The target is a toxin of the RelE/ParE family from a type II toxin-antitoxin system of Ignavibacteria; the sequence used may represent one domain of the protein. The site spans its N-terminal residues, the strand that follows and the adjoining helical surface. The binder is a helical miniprotein of 90 residues. All structures and effects on binding described here are computational predictions, not measurements.

Target sequence: MPFVVLIPKKVEKQIAALPVEVIERVLLLLGGLTNNPFPQNSKKLKNRNGYRLRIGEYRIIYEINENERSIIVLRVAHRKEVYKK

Starting binder sequence: SDEELIEEYEREVDKLMKKNKKNKRARRFYKMFNEFVKDASSRLKRVKKLLKRSSSNSSSLERMISLILEAMRYEASLFLIALKKIDKEQ

Predicted complex (target, then binder):
Amino acid sequence: MPFVVLIPKKVEKQIAALPVEVIERVLLLLGGLTNNPFPQNSKKLKNRNGYRLRIGEYRIIYEINENERSIIVLRVAHRKEVYKK
Amino acid sequence: SDEELIEEYEREVDKLMKKNKKNKRARRFYKMFNEFVKDASSRLKRVKKLLKRSSSNSSSLERMISLILEAMRYEASLFLIALKKIDKEQ
Repeated sequence: MPFVVLIPKKVEKQIAALPVEVIERVLLLLGGLTNNPFPQNSKKLKNRNGYRLRIGEYRIIYEINENERSIIVLRVAHRKEVYKK
Repeated sequence: SDEELIEEYEREVDKLMKKNKKNKRARRFYKMFNEFVKDASSRLKRVKKLLKRSSSNSSSLERMISLILEAMRYEASLFLIALKKIDKEQ
């Protein structure tokens, strides 16, 4: 059964602030997660739960709830912002 | 309700698409939006059908329906935001 991708309001605002061409890429990748939560360009995060996807200079941070069959997007940010505390 | 919001967003998307029908990026967003709605609606129908046939797992199936509707609302909002950005650029 496919996964449901959830985008909290805070993350919706993060995506909305991106250039429209980046929004397009983000929406394509998030759509792909419904059938494959572990695409080849996804990596498990070191020292925390979750995964990251790359889109050019941007990163998508997400977690997977296997039991619920849901994915929650935690952050969409420029790679320079992802490394700040 | 989530269904009412989704219908409102669909109407707004269609309106913006009419104004921007020659814009290639707008057409791509509209195609993606329609594919998303079709896929989500199909999944929703399947889960509702399973709920009717199963007396066990009914609470988890009801939760899945709620999650699908919530996801549809969020995605519709983002597609609308993207189309509004394209409309402003003209």

Replacements always refer to the binder. Each mutant is compared with the parent sequence, the best design at that point.

## Mutant 1

R28A+F29D+Y74E+F79V is predicted to be severely damaging, and no reliable binding mode emerges. In the parent, R28 forms a salt bridge with target E24, F29 lies against target V20, I23, E24 and L27, and Y74 and F79 cover target I7 and L27, respectively. Lost nonpolar surface and an aspartate near E24 are plausible causes, but cannot be separated.

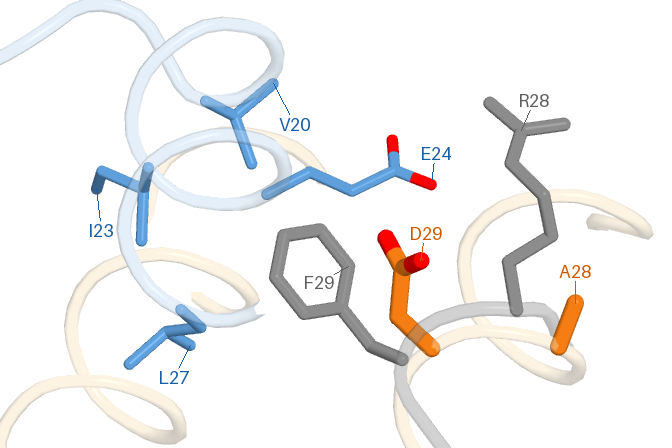
F29D and R28A superimposed on the parent pose near target V20, I23, E24 and L27, with old side chains gray, new ones orange and target residues blue. Dashes in these pictures mark polar contacts in a single prediction; some don't hold up in repeat predictions, and the text doesn't count them.

## Mutant 2

E70P scores far below the parent sequence. E70 only grazes target L6, and the proline makes no persistent contact. Binder L67 also leaves L6 and R43 loses its hydrogen bond to the target F3 backbone, although M64 reaches target M1. These wider changes suggest that proline distorts helix 3.

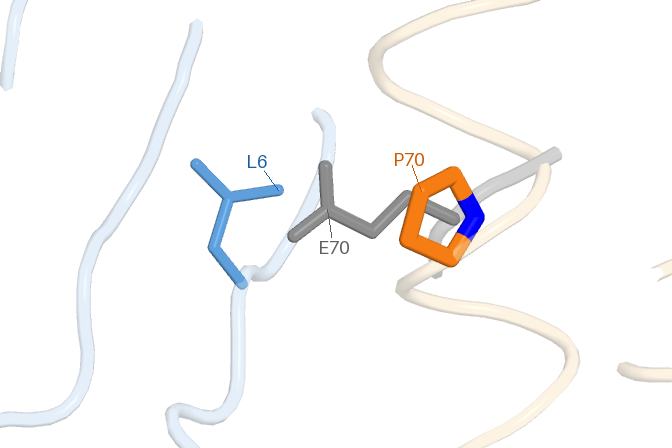
E70P beside target L6.

## Mutant 3

R28M+R43P+R46Y+R63Q gives a large predicted loss. M28 still touches target E24 but cannot form the salt bridge. P43 gives up the contacts with target P2 and F3, Y46 loses a marginal one with P2, and Q63 no longer pairs with target E68. Both the missing polar interactions and a proline within helix 2 may contribute.

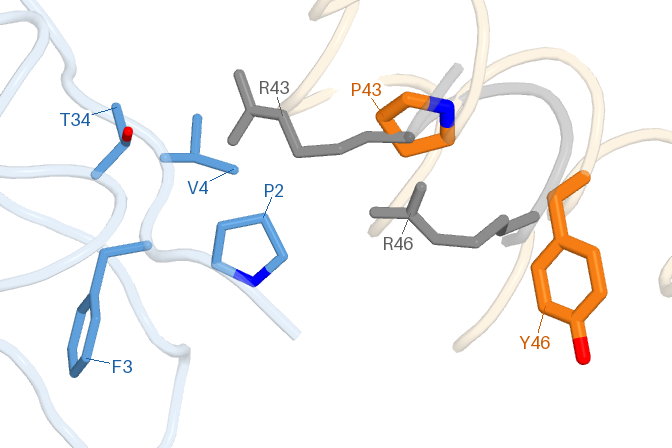
R43P and R46Y with target P2, F3, V4 and T34.

## Mutant 4

R63H is predicted to be neutral, and the parent sequence is kept. The salt bridge from helix 3 to target E68 gives way to a hydrogen bond and packing against the same residue. A full positive charge therefore seems dispensable here when another polar contact takes its place.

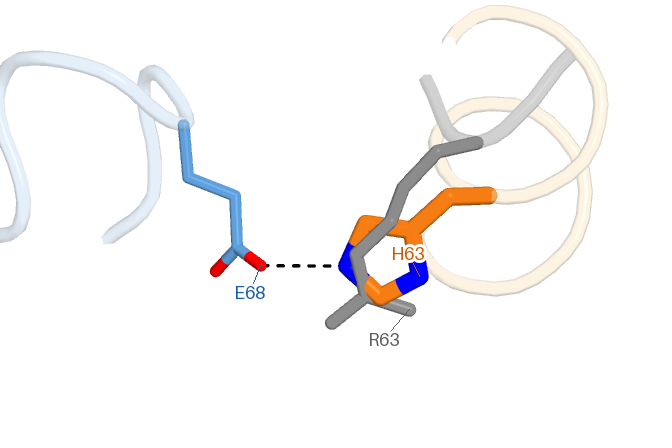
R63H next to target E68.

## Mutant 5

L67F+A82R is predicted to destabilize the complex strongly, leaving its geometry uncertain. Both positions are in helix 3, where L67 rests on target L6 and A82 sits just within reach of target V20 and I23. Either larger side chain could crowd the interface, and arginine also brings charge to a nonpolar patch.

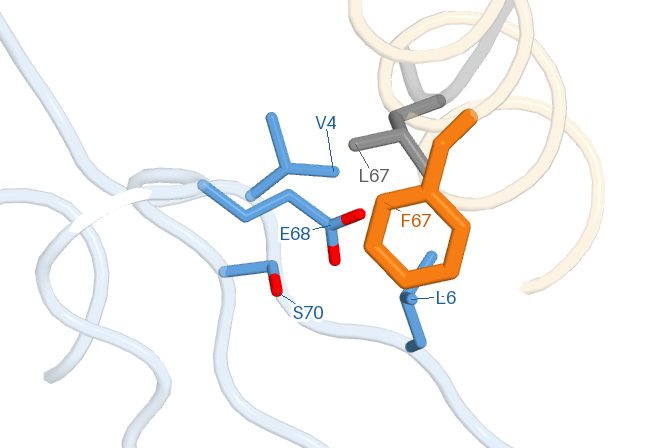
L67F overlaid on the parent pose, with target V4, L6, E68 and S70.

## Mutant 6

R25G+R63F+A82M+E89A scores far below the parent and has no dependable modelled pose. The replacements remove the side chains that pair with target E24 (R25) and E68 (R63), enlarge A82, and shorten E89, which only brushes target V20. Glycine may also loosen helix 2. No single cause can be assigned.

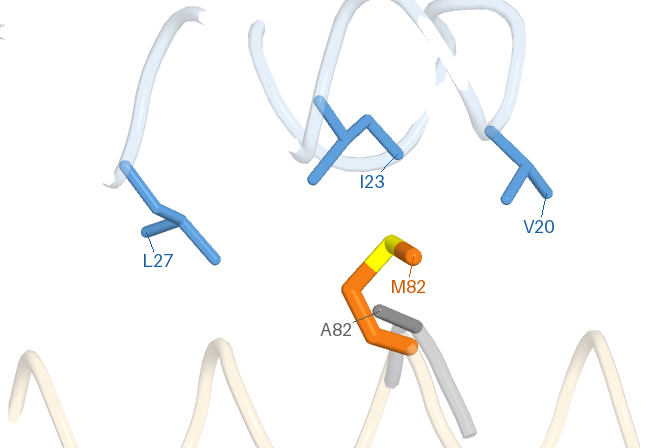
A82M with target V20, I23 and L27.

## Mutant 7

R25Y+F29R+Y74K+I81K is predicted to be highly deleterious. In the parent, R25 and F29 lie on the target helix bearing V20 and E24, Y74 meets target I7, and I81 meets target A16. The mutant cannot be placed with confidence. Three hydrophobic residues become charged at once, and any one of those changes might account for the result.

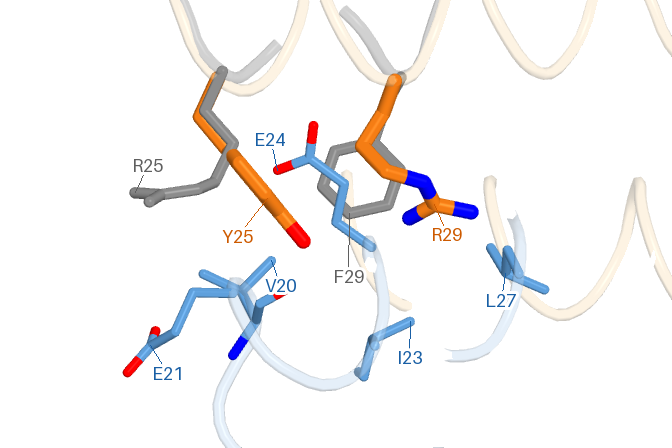
F29R and R25Y mapped onto the parent pose, near target V20, E21, I23, E24 and L27.

## Mutant 8

A large loss is predicted for R25W+F29E+S77K+K85N, with no well-defined complex. In the parent, S77 hydrogen-bonds to target E12, K85 to the target A16 backbone, and R25 pairs with target E24. Besides altering these residues, the mutant puts an acid at position 29, facing nonpolar side chains and E24, which is probably a poor match.

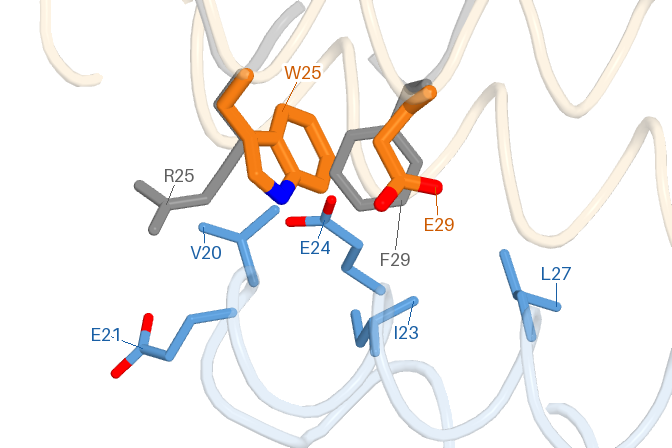
F29E and R25W superimposed on the parent pose, with target V20, E21, I23, E24 and L27.

## Mutant 9

A82E is predicted to be severely damaging, and the binder no longer finds a convincing position. This single replacement shows that a residue making only slight contact, here with target V20 and I23, can still be constrained. The alanine probably occupies a tight, nonpolar space unsuited to a longer, charged side chain.

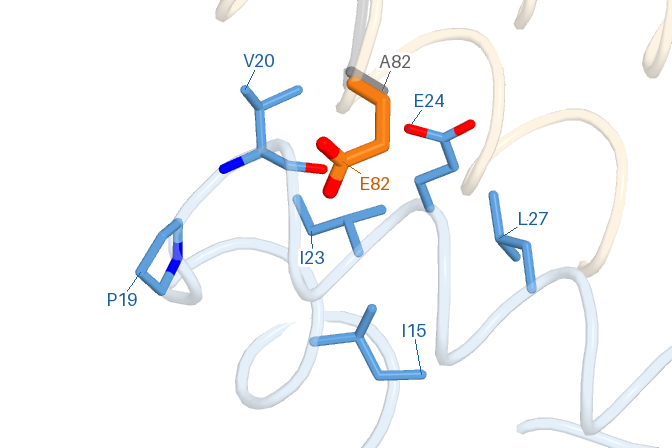
A82E overlaid on the parent pose among target I15, P19, V20, I23, E24 and L27.

## Mutant 10

R28N+F29K+F79Y+I81R scores far below the parent sequence, without a trustworthy pose. The R28 salt bridge partner for target E24 is removed, and polar or charged groups appear where F29, F79 and I81 contact target I23, L27 and A16. Charge of either sign at position 29 has now accompanied large losses, though always with other replacements.

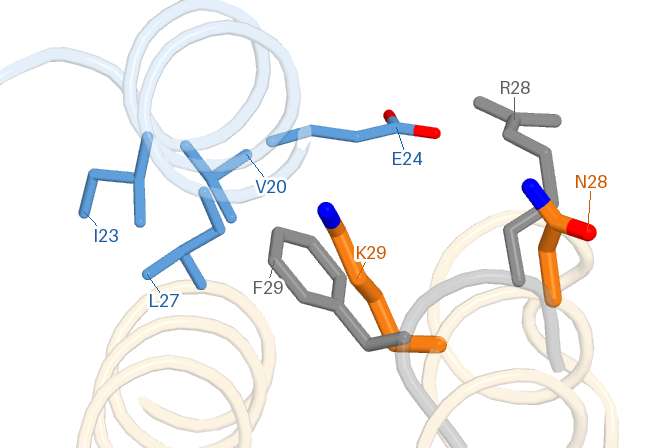
F29K and R28N mapped onto the parent pose, with target V20, I23, E24 and L27.

## Mutant 11

R28E is predicted to destabilize the complex markedly. In place of the salt bridge between helix 2 and target E24, two carboxylates now lie close together. Exchanging attraction for repulsion is the likely explanation.

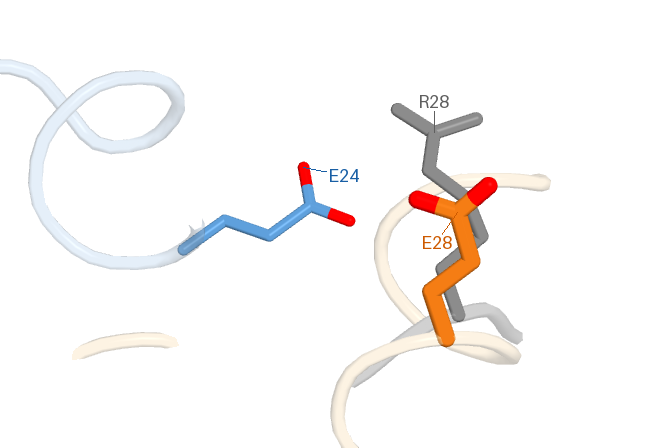
R28E facing target E24.

## Mutant 12

R25L is predicted to be advantageous and becomes the parent sequence. The arginine lay against target V20 and E21 and formed a salt bridge with E24; the leucine packs against V20 and E24. Binder M32 also gains contact with E24, and M64 with target V4. With R28 still available to pair with E24, a compact hydrophobic residue may serve better here than a second arginine.

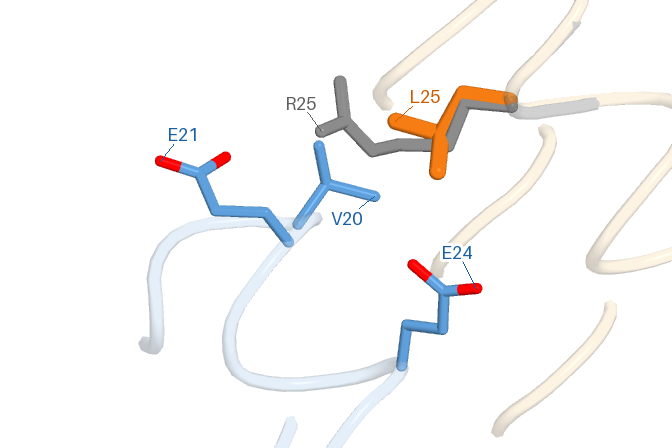
R25L with target V20, E21 and E24.

## Mutant 13

L50F is predicted to be tolerated, with no clear gain, and is not retained. L50 in helix 2 only skims target M1, and the phenylalanine forms no lasting contact. Binder M64 loses touch with target V4 at little apparent cost, suggesting that both positions are peripheral.

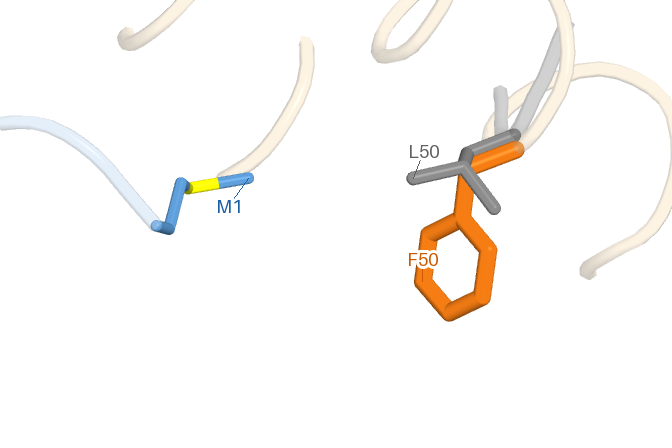
L50F near target M1.

## Mutant 14

F29M+A82W gives a large predicted loss. W82 contacts target V20, I23, E24 and L27, the residues F29 had covered, while M29 shifts to E24, L27 and L28. Elsewhere, binder L25 leaves target V20, M32 leaves E24, and R43 loses its bond to the F3 backbone. The tryptophan may wedge the helices away from the target despite its own added contacts, although its effect is not isolated.

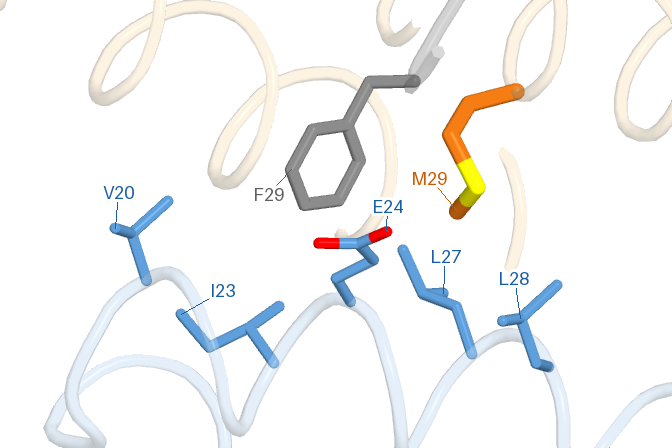
F29M with target V20, I23, E24, L27 and L28.

## Mutant 15

L78K+A82M is predicted to be strongly deleterious, and the arrangement of the chains becomes uncertain. L78 is central to the parent interface, lying among target I7, E12, I15 and L27. Lysine would probably bury a charge in this mostly hydrophobic site, while methionine again enlarges position 82.

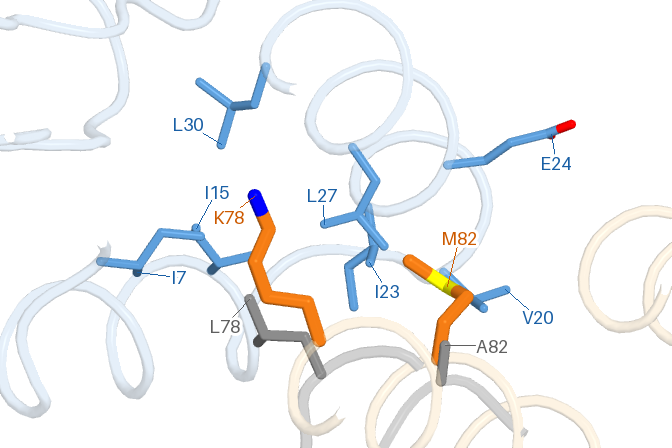
L78K and A82M superimposed on the parent pose, with target I7, I15, V20, I23, E24, L27 and L30.

## Mutant 16

R43H+Y74K scores above the parent sequence and replaces it. H43 stays against target P2 but loses the arginine's hydrogen bonds to the P2 and F3 backbone. K74 keeps the tyrosine's contact with target I7, and adds a hydrogen bond to the I7 backbone as well as packing and a salt bridge with target E12. Binder M64 and E75 also pick up target R69 and I7, respectively.

The lysine's polar contacts offer a plausible explanation, but neither replacement is tested alone. Y74K is also present in mutant 7, so the loss there may stem from its companions.

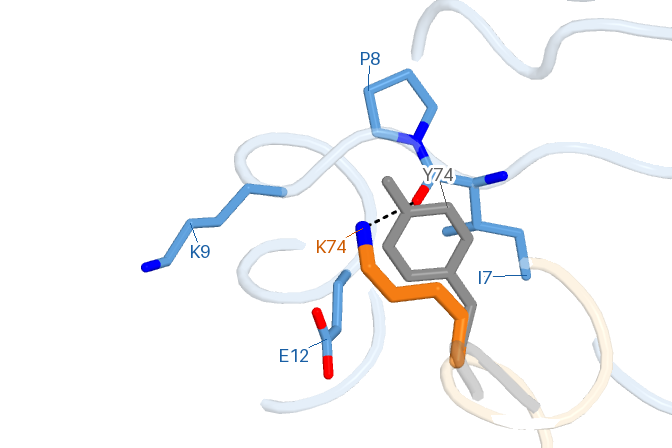
Y74K with target I7, P8, K9 and E12.

## Mutant 17

R53A is predicted to be neutral and is not carried forward. Neither side chain at this helix 2 position makes a sustained contact with the target, consistent with a location outside the interface.

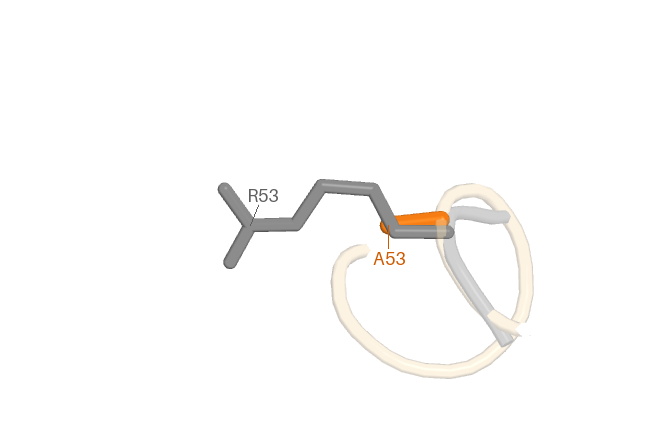
R53A, with no target residue near enough to be drawn.

## Mutant 18

F29L+L67N+A71S+S77F is predicted to be beneficial, and all four replacements are adopted. S71 turns a marginal contact with target V4 and V5 into a hydrogen bond to the V5 backbone. F77 packs against target E12 where serine had hydrogen-bonded. N67 keeps target L6 but loses E68, and L29 retains only E24 from the broad footprint of F29.

Binder M32 gains target L27 and H43 gains M1, whereas R28 packing on E24, M64 packing on V4 and the K74 salt bridge to E12 disappear. With such mixed changes, the contacts do not show which replacement produces the gain.

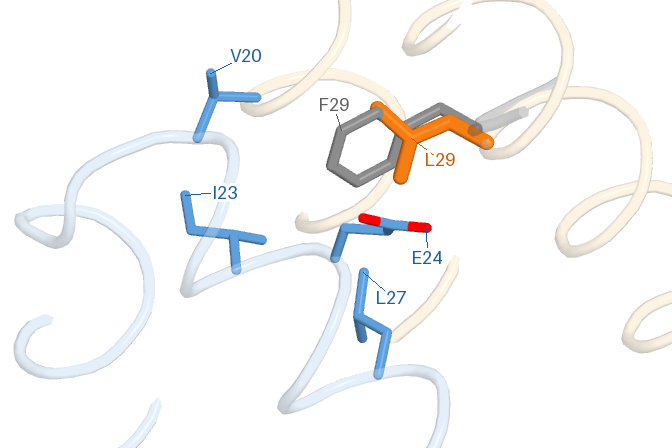
F29L with target V20, I23, E24 and L27.

## Final design and target preferences

Mutant 18 is the best design overall. It carries R25L+F29L+R43H+L67N+A71S+Y74K+S77F, scores far above the starting binder and has a confidently predicted interface.

Final binder sequence: SDEELIEEYEREVDKLMKKNKKNKLARRLYKMFNEFVKDASSHLKRVKKLLKRSSSNSSSLERMISNILESMRKEAFLFLIALKKIDKEQ

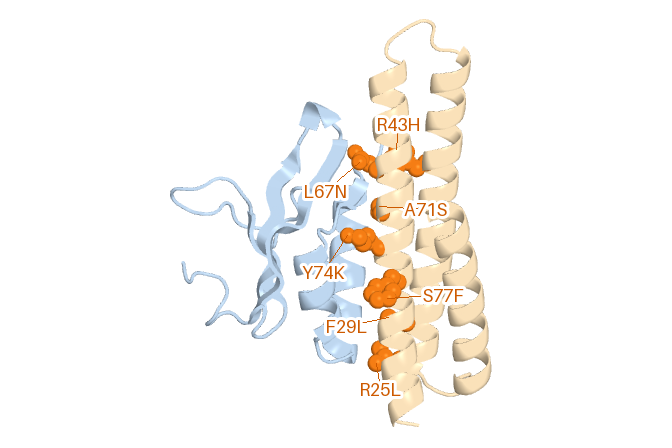
The final complex, with the target pale blue, the binder pale orange and side chains that differ from the start shown as orange spheres.

The predictions favor hydrophobic cover for the target's helical face. Binder L78, F79 and M32 meet target L27, with L78 also on I15 and A16, I81 on A16, and L25 and I86 on V20. Position 29 accommodates phenylalanine or leucine. Position 82 appears to need a small residue, since every enlargement accompanies a large predicted loss, although only glutamate is tested alone.

Around this core, the favored polar contacts are R28 with target E24, arginine or histidine at position 63 with target E68, and hydrogen bonds to exposed target backbone: S71 to V5, K74 to I7, and K85 to A16 and L18. Support for S71 and K74, like that for H43 on target M1 and P2 and F77 on target E12, comes only from combined replacements.

The predictions disfavor an acid at position 28, and proline within the interface helices. Charge at positions 29, 78, 81 and 82 and bulk at 82 are also best avoided, on evidence drawn mostly from multiple replacements.